Reading substitutions in a minibinder against a Bacteroidota oxidase family protein

The target is a pyridoxamine 5'-phosphate oxidase family protein from Bacteroidota, possibly just one domain of it. The site centers on a helix bearing both nonpolar and charged side chains, flanked by strands and loops.

Target sequence: MIKNLNTDGCLKLLGENYIGRLGFVSGQSPCVIPITYFHDAEEKCIISYSFIGHKLESMRRFPAVSLQVDNIADVHHWQSVLIQGRFEELKGSTAKKYLHKFAQGVQKIIEDRKDGNPKSISDFSANITGKEAPVAYLIRINNISGKYRESK

Starting binder, 69 residues in three helices: GDEELEKLSPKKRKAYLRVRKAFREVVKDGDEKYERTGEMTEEEIEADVAEMMLALAGAFNFAAELLSQ

The two are predicted to dock like this:
């Protein structure tokens, strides 16, 4: 039976992972791409970065975004969390502060999981040589909801 | 705890340790940059931010390449 994941369950799933699926609007089309993130529970935000490109420009124009994170073993055993929030671009010392938190947070997750297969997914649309610096940003969380299923 | 590392295959353990080292170096460099922030110009802060993000992206790409072997 599918049930609602409570607040603690949502926060746990968010805090144990650093890969999610970012939803944003490009013109009149919904888009979903994978990103690397860190959930700052104290500041109620998602920290990430993006290379300059279509995704970043779309979020600047229409800042309503979503993030989906899951753990799916099979059709009978899974958890999923949806975050709805607002894009906020970071600059200066504020960007440095949150990027520091991001680096420390992801490092801890990798060490806790003993993850020998981490993935970096920060700008899926980029076929760029990587000459330009990425931009740090937040998702200010407006709503967190989750669902899960476990076998009977 | 290194007991859990012993449970990984030798290939996975080696990959994990290299990934861990790469991220530890990024964080150490970022800690040093962060501690100097109060004495820096806006341009210097932006340069530090850009370097930190590129280092993070590099560490993730390195880990992905290592594990695709």
């Amino acid at each position: 039976m599918i049930k609602n994941l409570n607040t603690d369950g949502c926060l746990k799933l968010l805090g144990e992972n650093y890969i999610g699926r970012l939803g944003f609007v490009s013109g009149q089309s919904p888009c979903v791409i994978p990103i690397t993130y860190f959930h700052d529970a104290e500041e109620k935000c998602i920290i990430s970065y993006s290379f300059i490109g279509h995704k970043l420009e779309s979020m600047r124009r229409f800042p309503a975004v979503s993030l989906q994170v899951d753990n799916i073993a099979d059709v009978h055993h899974w958890q999923s969390v949806l975050i709805q929030g607002r894009f906020e671009e970071l600059k200066g010392s504020t960007a440095k502060k949150y990027l520091h938190k991001f680096a420390q947070g992801v490092q801890k997750i990798i060490e806790d999981r003993k993850d020998g297969n981490p993935k970096s997914i920060s700008d899926f649309s980029a076929n760029i040589t990587g000459k330009e610096a990425p931009v740090a940003y937040l998702i200010r969380i407006n709503n967190i909801s989750g669902k899960y299923r476990e076998s009977k | 705890g290194d007991e859990e590392l012993e449970k990984l295959s030798p290939k996975k353990r080696k990959a994990y340790l290299r990934v861990r080292k790469a991220f530890r170096e990024v964080v150490k460099d970022g800690d040093e940059k962060y501690e100097r922030t109060g004495e820096m110009t806006e341009e210097e802060i932006e340069a530090d931010v850009a370097e930190m993000m590129l280092a993070l992206a590099g560490a993730f790409n390195f880990a992905a390449e290592l594990l695709s072997q």

All structures and effects here come from comparing computer predictions, and nothing is measured. Each trial is judged against the reference, the best design up to that point. Substitutions always refer to the binder.

1. Problem: Would L56R count as an affinity-maturing substitution? Solution: No, predicted affinity erodes sharply. Leu56, in helix 3, rests against the target's Leu99, Phe102 and Ala103. The arginine variant cannot be placed reliably, perhaps because a long, charged side chain suits this nonpolar patch poorly.

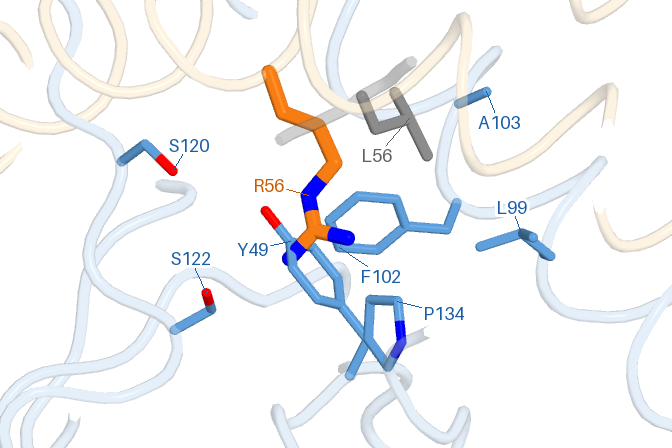
L56R near target Leu99, Phe102 and Ala103, with the variant laid onto the earlier pose; close-ups show old side chains in gray, new ones in orange and target residues in blue. Dashes in these pictures mark polar contacts in a single prediction; the text counts only contacts that most of the models share.

2. Problem: Does R20H strengthen the binder's hold on the target? Solution: No, modelled binding gets weaker. Arg20, in helix 2, lies against the target's Glu111, while the variant's position is uncertain. Histidine is shorter and mostly neutral, so it may complement that acidic neighbor less well.

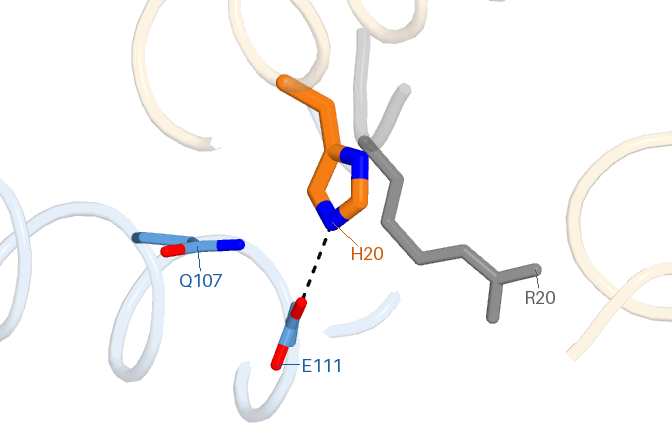
R20H with target Gln107 and Glu111.

3. Problem: Do F23P, M53Y and L56Y together make a weaker binder? Solution: Yes, a much weaker one is predicted, with no dependable pose. In the reference, Phe23 meets the target's Val106 and Ile110, Met53 nestles among Tyr49, Leu99 and Pro134 to Ala136, and Leu56 sits nearby. Proline could disrupt helix 2 and the tyrosines could crowd the interface, but their effects cannot be separated.

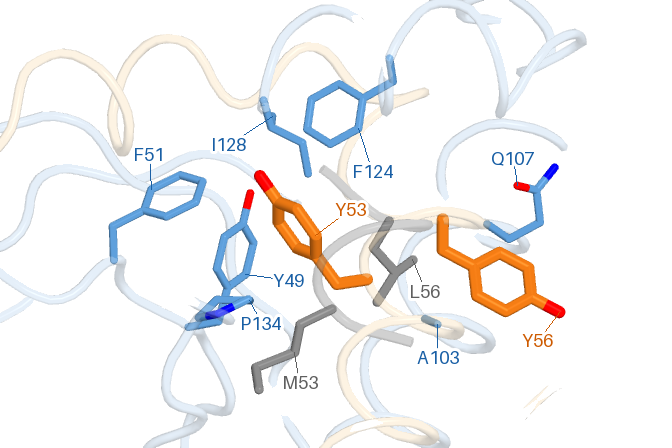
M53Y and L56Y near target Tyr49, Phe51, Ala103 and Pro134.

4. Problem: Would N61Q be expected to raise or lower binding? Solution: Raise it, and greatly. Asn61, in helix 3, only grazes the target's Ser120, whereas glutamine leans on Ile128. Its extra methylene plausibly supplies the reach, and glutamine also favors helices more than asparagine does. This variant becomes the reference.

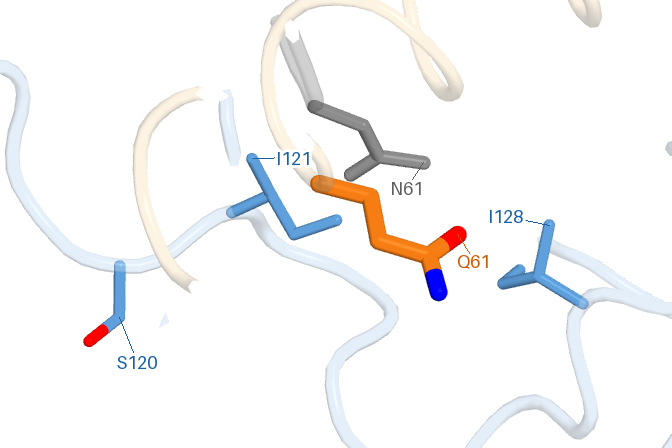
N61Q with target Ser120, Ile121 and Ile128.

5. Problem: Does G1Q mature affinity? Solution: No, computed affinity stays about flat. The terminal Gly1 brushes the target's Lys114, and glutamine makes fuller contact. A flexible chain end may gain little from this, and the reference is unchanged.

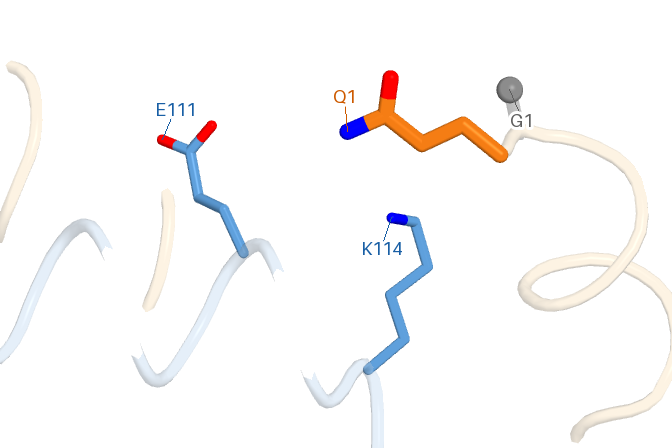
G1Q with target Glu111 and Lys114.

6. Problem: Does G30Y tighten the binder's grip? Solution: No, predicted binding gets far weaker. Gly30, in helix 2, scarcely reaches the target's His100. Tyrosine presses against His100 and Lys96 and hydrogen bonds to the Lys96 backbone. These additions do not explain the loss, though the large ring may fit awkwardly.

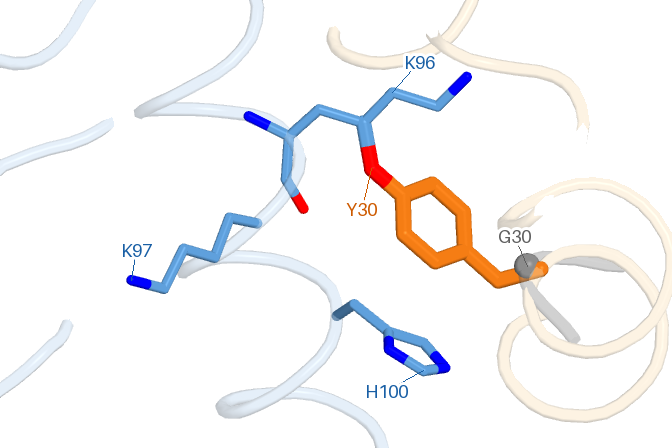
G30Y with target Lys96, Lys97 and His100.

7. Problem: Can you tell whether M53R makes a weaker binder? Solution: Yes, far weaker in the model. Met53 fills the pocket between the target's Tyr49, Leu99 and Pro134 to Ala136, but the arginine variant finds no convincing placement. Its length or positive charge may be hard to accommodate there.

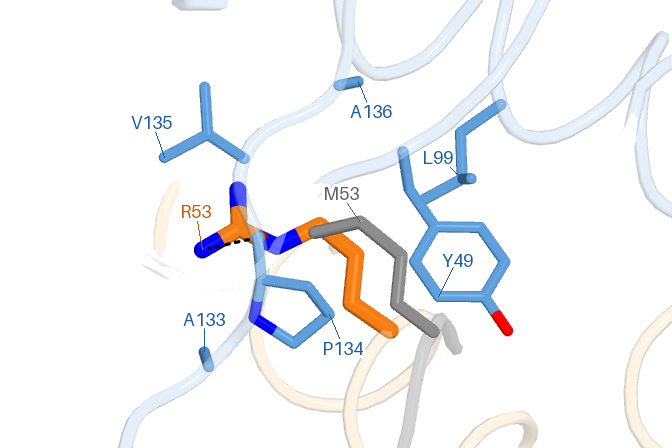
M53R with target Tyr49, Leu99 and Ala133 to Ala136.

8. Problem: Relative to the reference, should V27T raise or lower binding? Solution: Lower it steeply, by prediction. Val27, in helix 2, fits against the target's Ala103, Gln104 and Gln107, and the variant's pose is unresolved. Threonine keeps the shape but trades a methyl for a hydroxyl, suggesting that nonpolar character matters here.

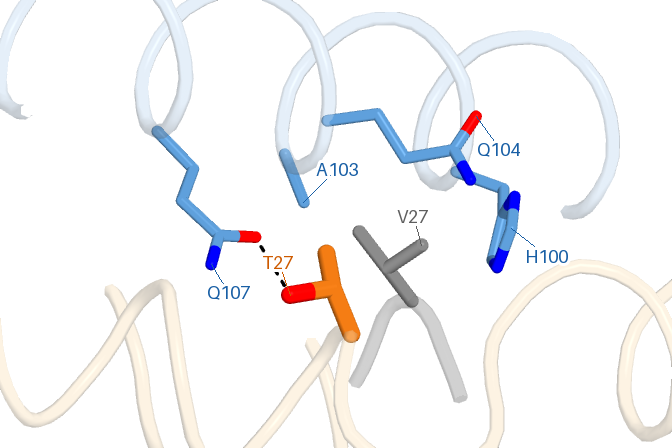
V27T with target His100, Ala103, Gln104 and Gln107.

9. Problem: Would you call R24M affinity-maturing? Solution: No, modelled affinity erodes. Arg24, in helix 2, forms a salt bridge with the target's Glu111, while methionine lies against Gln107 instead. That neutral contact apparently cannot replace the charge pair.

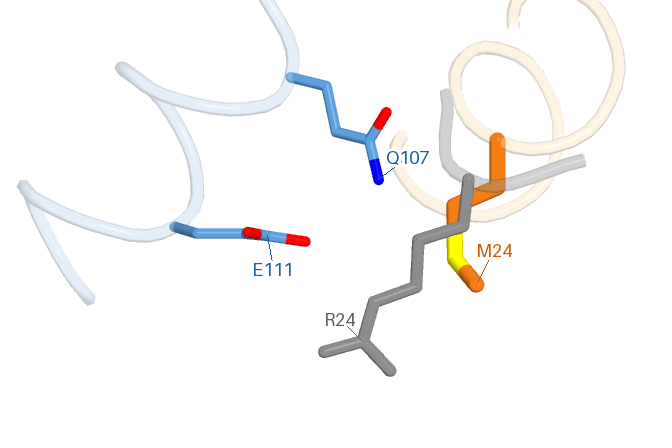
R24M with target Gln107 and Glu111.

10. Problem: Do V27T, E65K and L66A together strengthen binding? Solution: No, computed binding is much weaker and the pose is uncertain. Glu65 and Leu66, in helix 3, have no lasting target contact in the reference. V27T, facing the target's Ala103, is damaging alone and could account for this; the other substitutions do not rescue it.

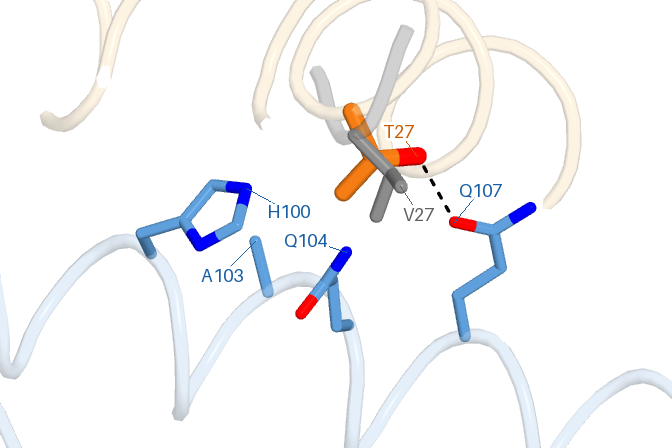
V27T beside target His100, Ala103, Gln104 and Gln107.

11. Problem: Is the binder weaker with M40Q? Solution: Not weaker; it is predicted to be stronger. Met40, in the loop between helices 2 and 3, makes no consistent target contact. Glutamine hydrogen bonds to the target's Lys96, as does the backbone of binder Lys33, although binder Phe23 loses some packing. An amide suits a lysine's amino group, which likely explains the gain. The reference now includes M40Q.

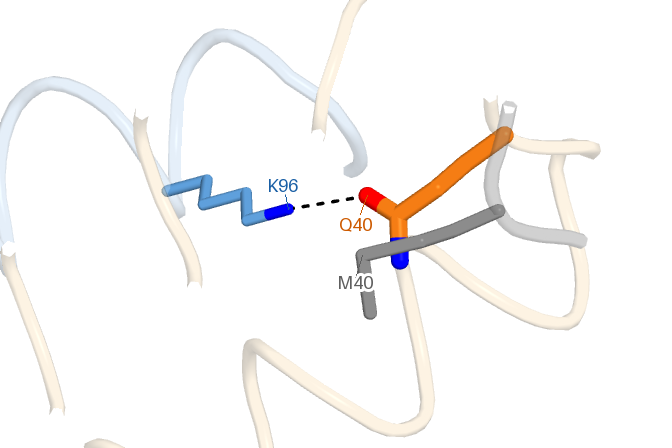
M40Q with target Lys96.

12. Problem: Would M52L be expected to raise or lower binding? Solution: Lower it, by a wide margin. Met52, in helix 3, spans the target's Lys96, Leu99 and His100, but leucine retains only Leu99. The longer, unbranched methionine seems better able to follow this surface.

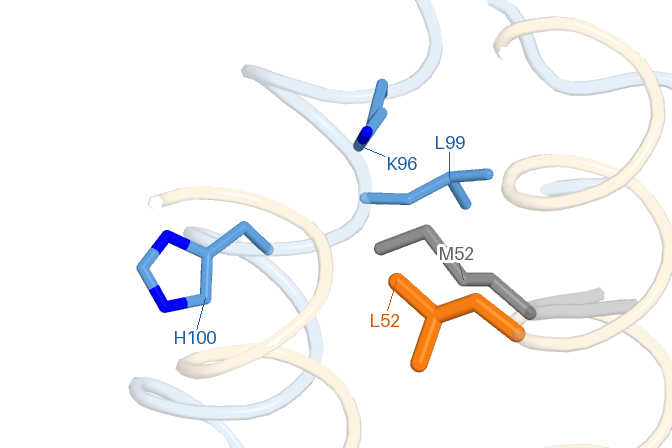
M52L with target Lys96, Leu99 and His100.

13. Problem: Is L8A an affinity-maturing substitution? Solution: No, predicted affinity falls sharply. Neither residue at this loop position keeps a steady hold on the target, so direct contacts offer no explanation. Elsewhere, binder Met52 loses the target's Lys96 and Leu56 loses Ala103, while Phe23 gains packing. Leucine may support the binder's own fold.

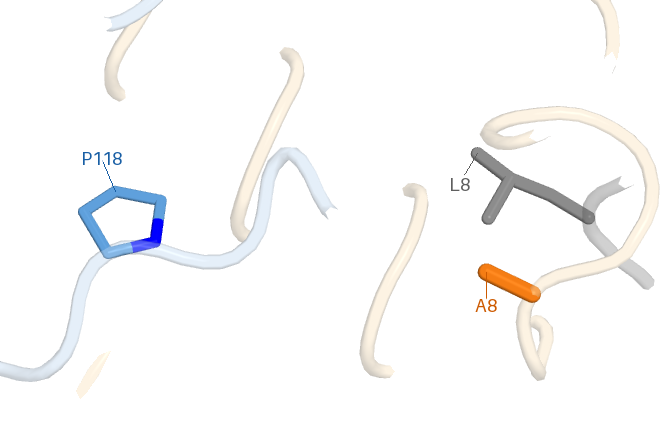
L8A with target Pro118.

14. Problem: Does E4Q strengthen the binder's hold? Solution: No, modelled binding weakens greatly. Both side chains, in helix 1, rest on the target's Lys114. Removing a negative charge beside lysine could cost attraction, but the nearly unchanged local contact leaves the cause uncertain.

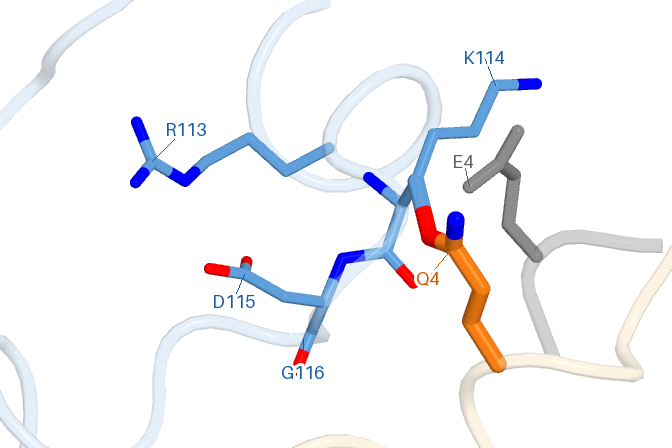
E4Q with target Arg113, Lys114, Asp115 and Gly116.

15. Problem: Would you say V27P makes a weaker binder? Solution: Yes, the prediction is far weaker, and no trustworthy pose emerges. Proline lacks the backbone hydrogen a helix needs, so it probably distorts helix 2 where valine meets the target's Ala103, Gln104 and Gln107.

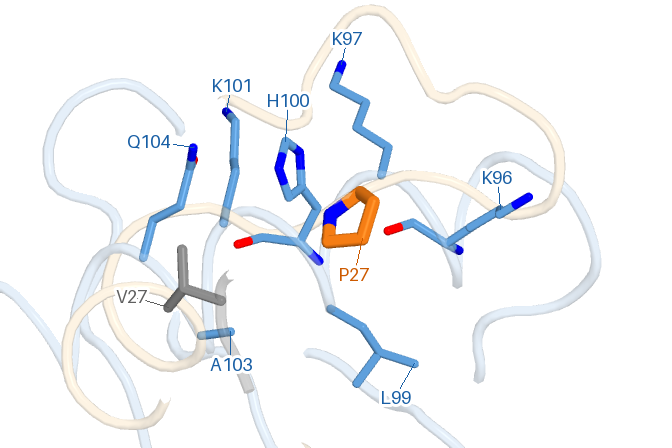
V27P near target His100, Ala103 and Gln104, with the variant laid onto the earlier pose.

16. Problem: Should M53E raise or lower binding? Solution: Neither; predicted binding is essentially unchanged. Glutamate keeps methionine's packing on the target's Leu99 and Pro134, gives up Tyr49 and Val135, and hydrogen bonds to the Ala136 backbone. That bond may offset the lost packing, so the pocket does not appear to reject every charge. The reference keeps Met53.

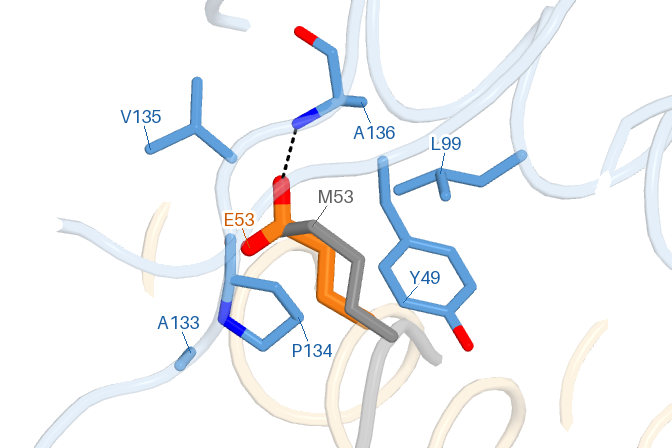
M53E with target Tyr49, Leu99 and Ala133 to Ala136.

17. Problem: Would A57G mature affinity? Solution: No, computed affinity declines. The methyl of Ala57 sits on the target's Tyr49, whereas glycine only skims Tyr49, Ala126 and Ile128. Glycine probably sacrifices both packing and stability in helix 3.

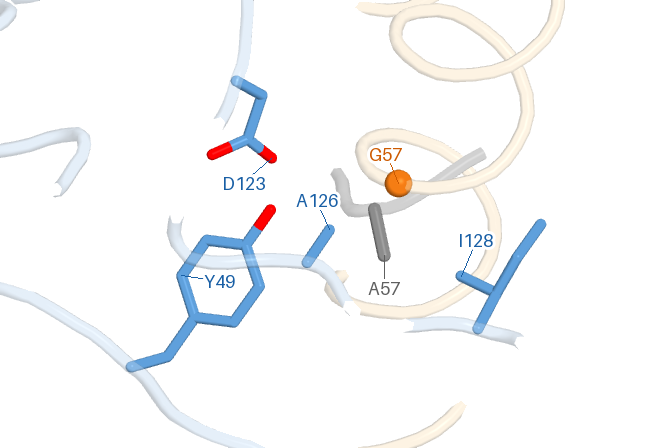
A57G with target Tyr49, Asp123, Ala126 and Ile128.

18. Problem: Does K12M strengthen binding? Solution: No, predicted binding gets much weaker. Lys12, in helix 2, has no persistent target contact, and methionine adds one with the target's Pro118. More distant contacts shift much as they do with L8A, but nothing clearly accounts for so large a loss.

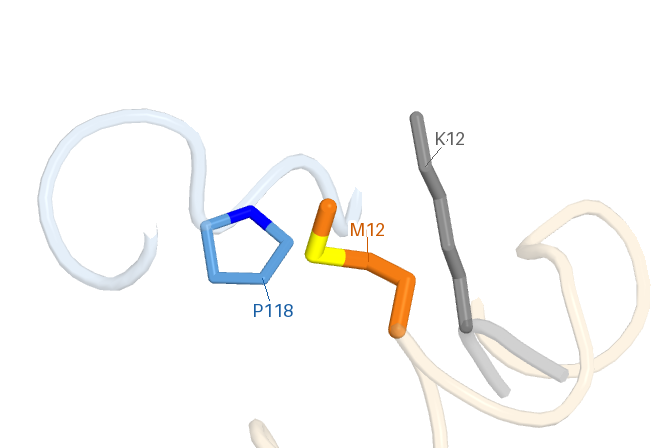
K12M with target Pro118, with the old binder laid onto the new pose.

19. Problem: Do G30L, E51D and M53I together make a weaker binder? Solution: Not weaker; the model finds it stronger. Leu30 lightly touches the target's Leu99, His100 and Ala103, where glycine grazed only His100. Asp51, like the glutamate before it, makes no steady target contact, and Ile53 keeps all of methionine's pocket neighbors. Binder Tyr34 and Ile45 also gain packing on the target's Lys96. No single substitution can be credited, and all three enter the reference.

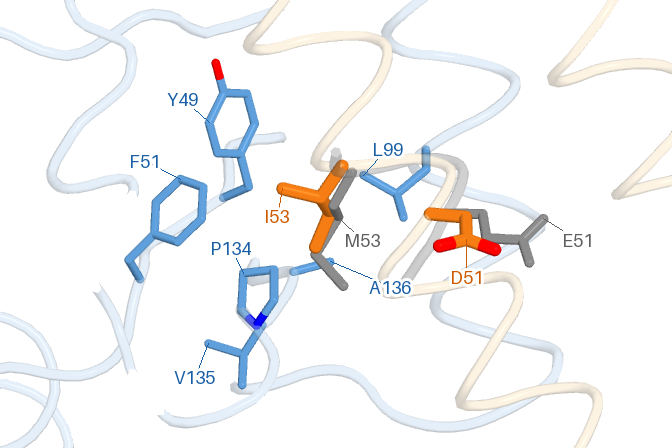
M53I and E51D with target Tyr49, Phe51, Leu99 and Pro134 to Ala136.

The best design overall carries G30L, M40Q, E51D, M53I and N61Q. It is predicted to bind far better than the start, with a confidently modelled interface.

Final sequence: GDEELEKLSPKKRKAYLRVRKAFREVVKDLDEKYERTGEQTEEEIEADVADMILALAGAFQFAAELLSQ

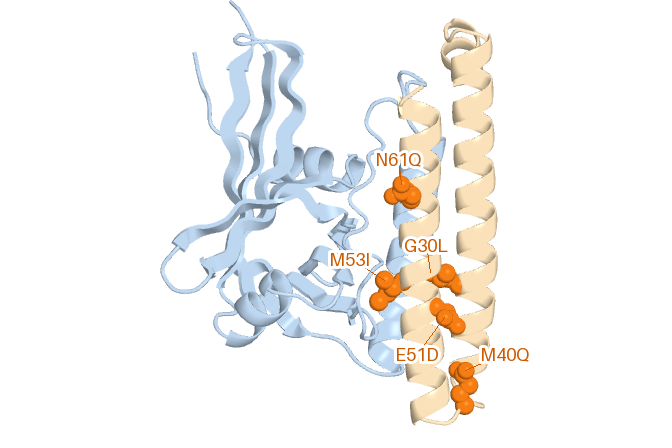
The whole final complex, with the target in pale blue, the binder in pale orange and side chains that differ from the start as orange spheres.

The predictions favor a nonpolar center on the binder: Val27 against the target's Ala103, Met52 across Lys96 and Leu99, Leu56 on Phe102 and Ala103, and Ala57 on Tyr49. Binder Phe23 and Phe60 extend this surface over the target's Val106, though neither is tested alone. Position 53 accepts methionine or glutamate, and isoleucine within the final combination.

Around that center, the predictions favor polar partners: binder Arg20 and Arg24 facing the target's Glu111, Glu4 beside Lys114, and Gln40 joining Thr37 and Asp48 around Lys96. Glutamine is strongly preferred to asparagine at binder position 61, although its contact with the target's Ile128 is not evident in the final model.

They disfavor arginine at binder positions 53 and 56, threonine or proline at 27, tyrosine at 30, leucine at 52 and glycine at 57. They also favor keeping binder Leu8 and Lys12, which matter more than their contacts suggest.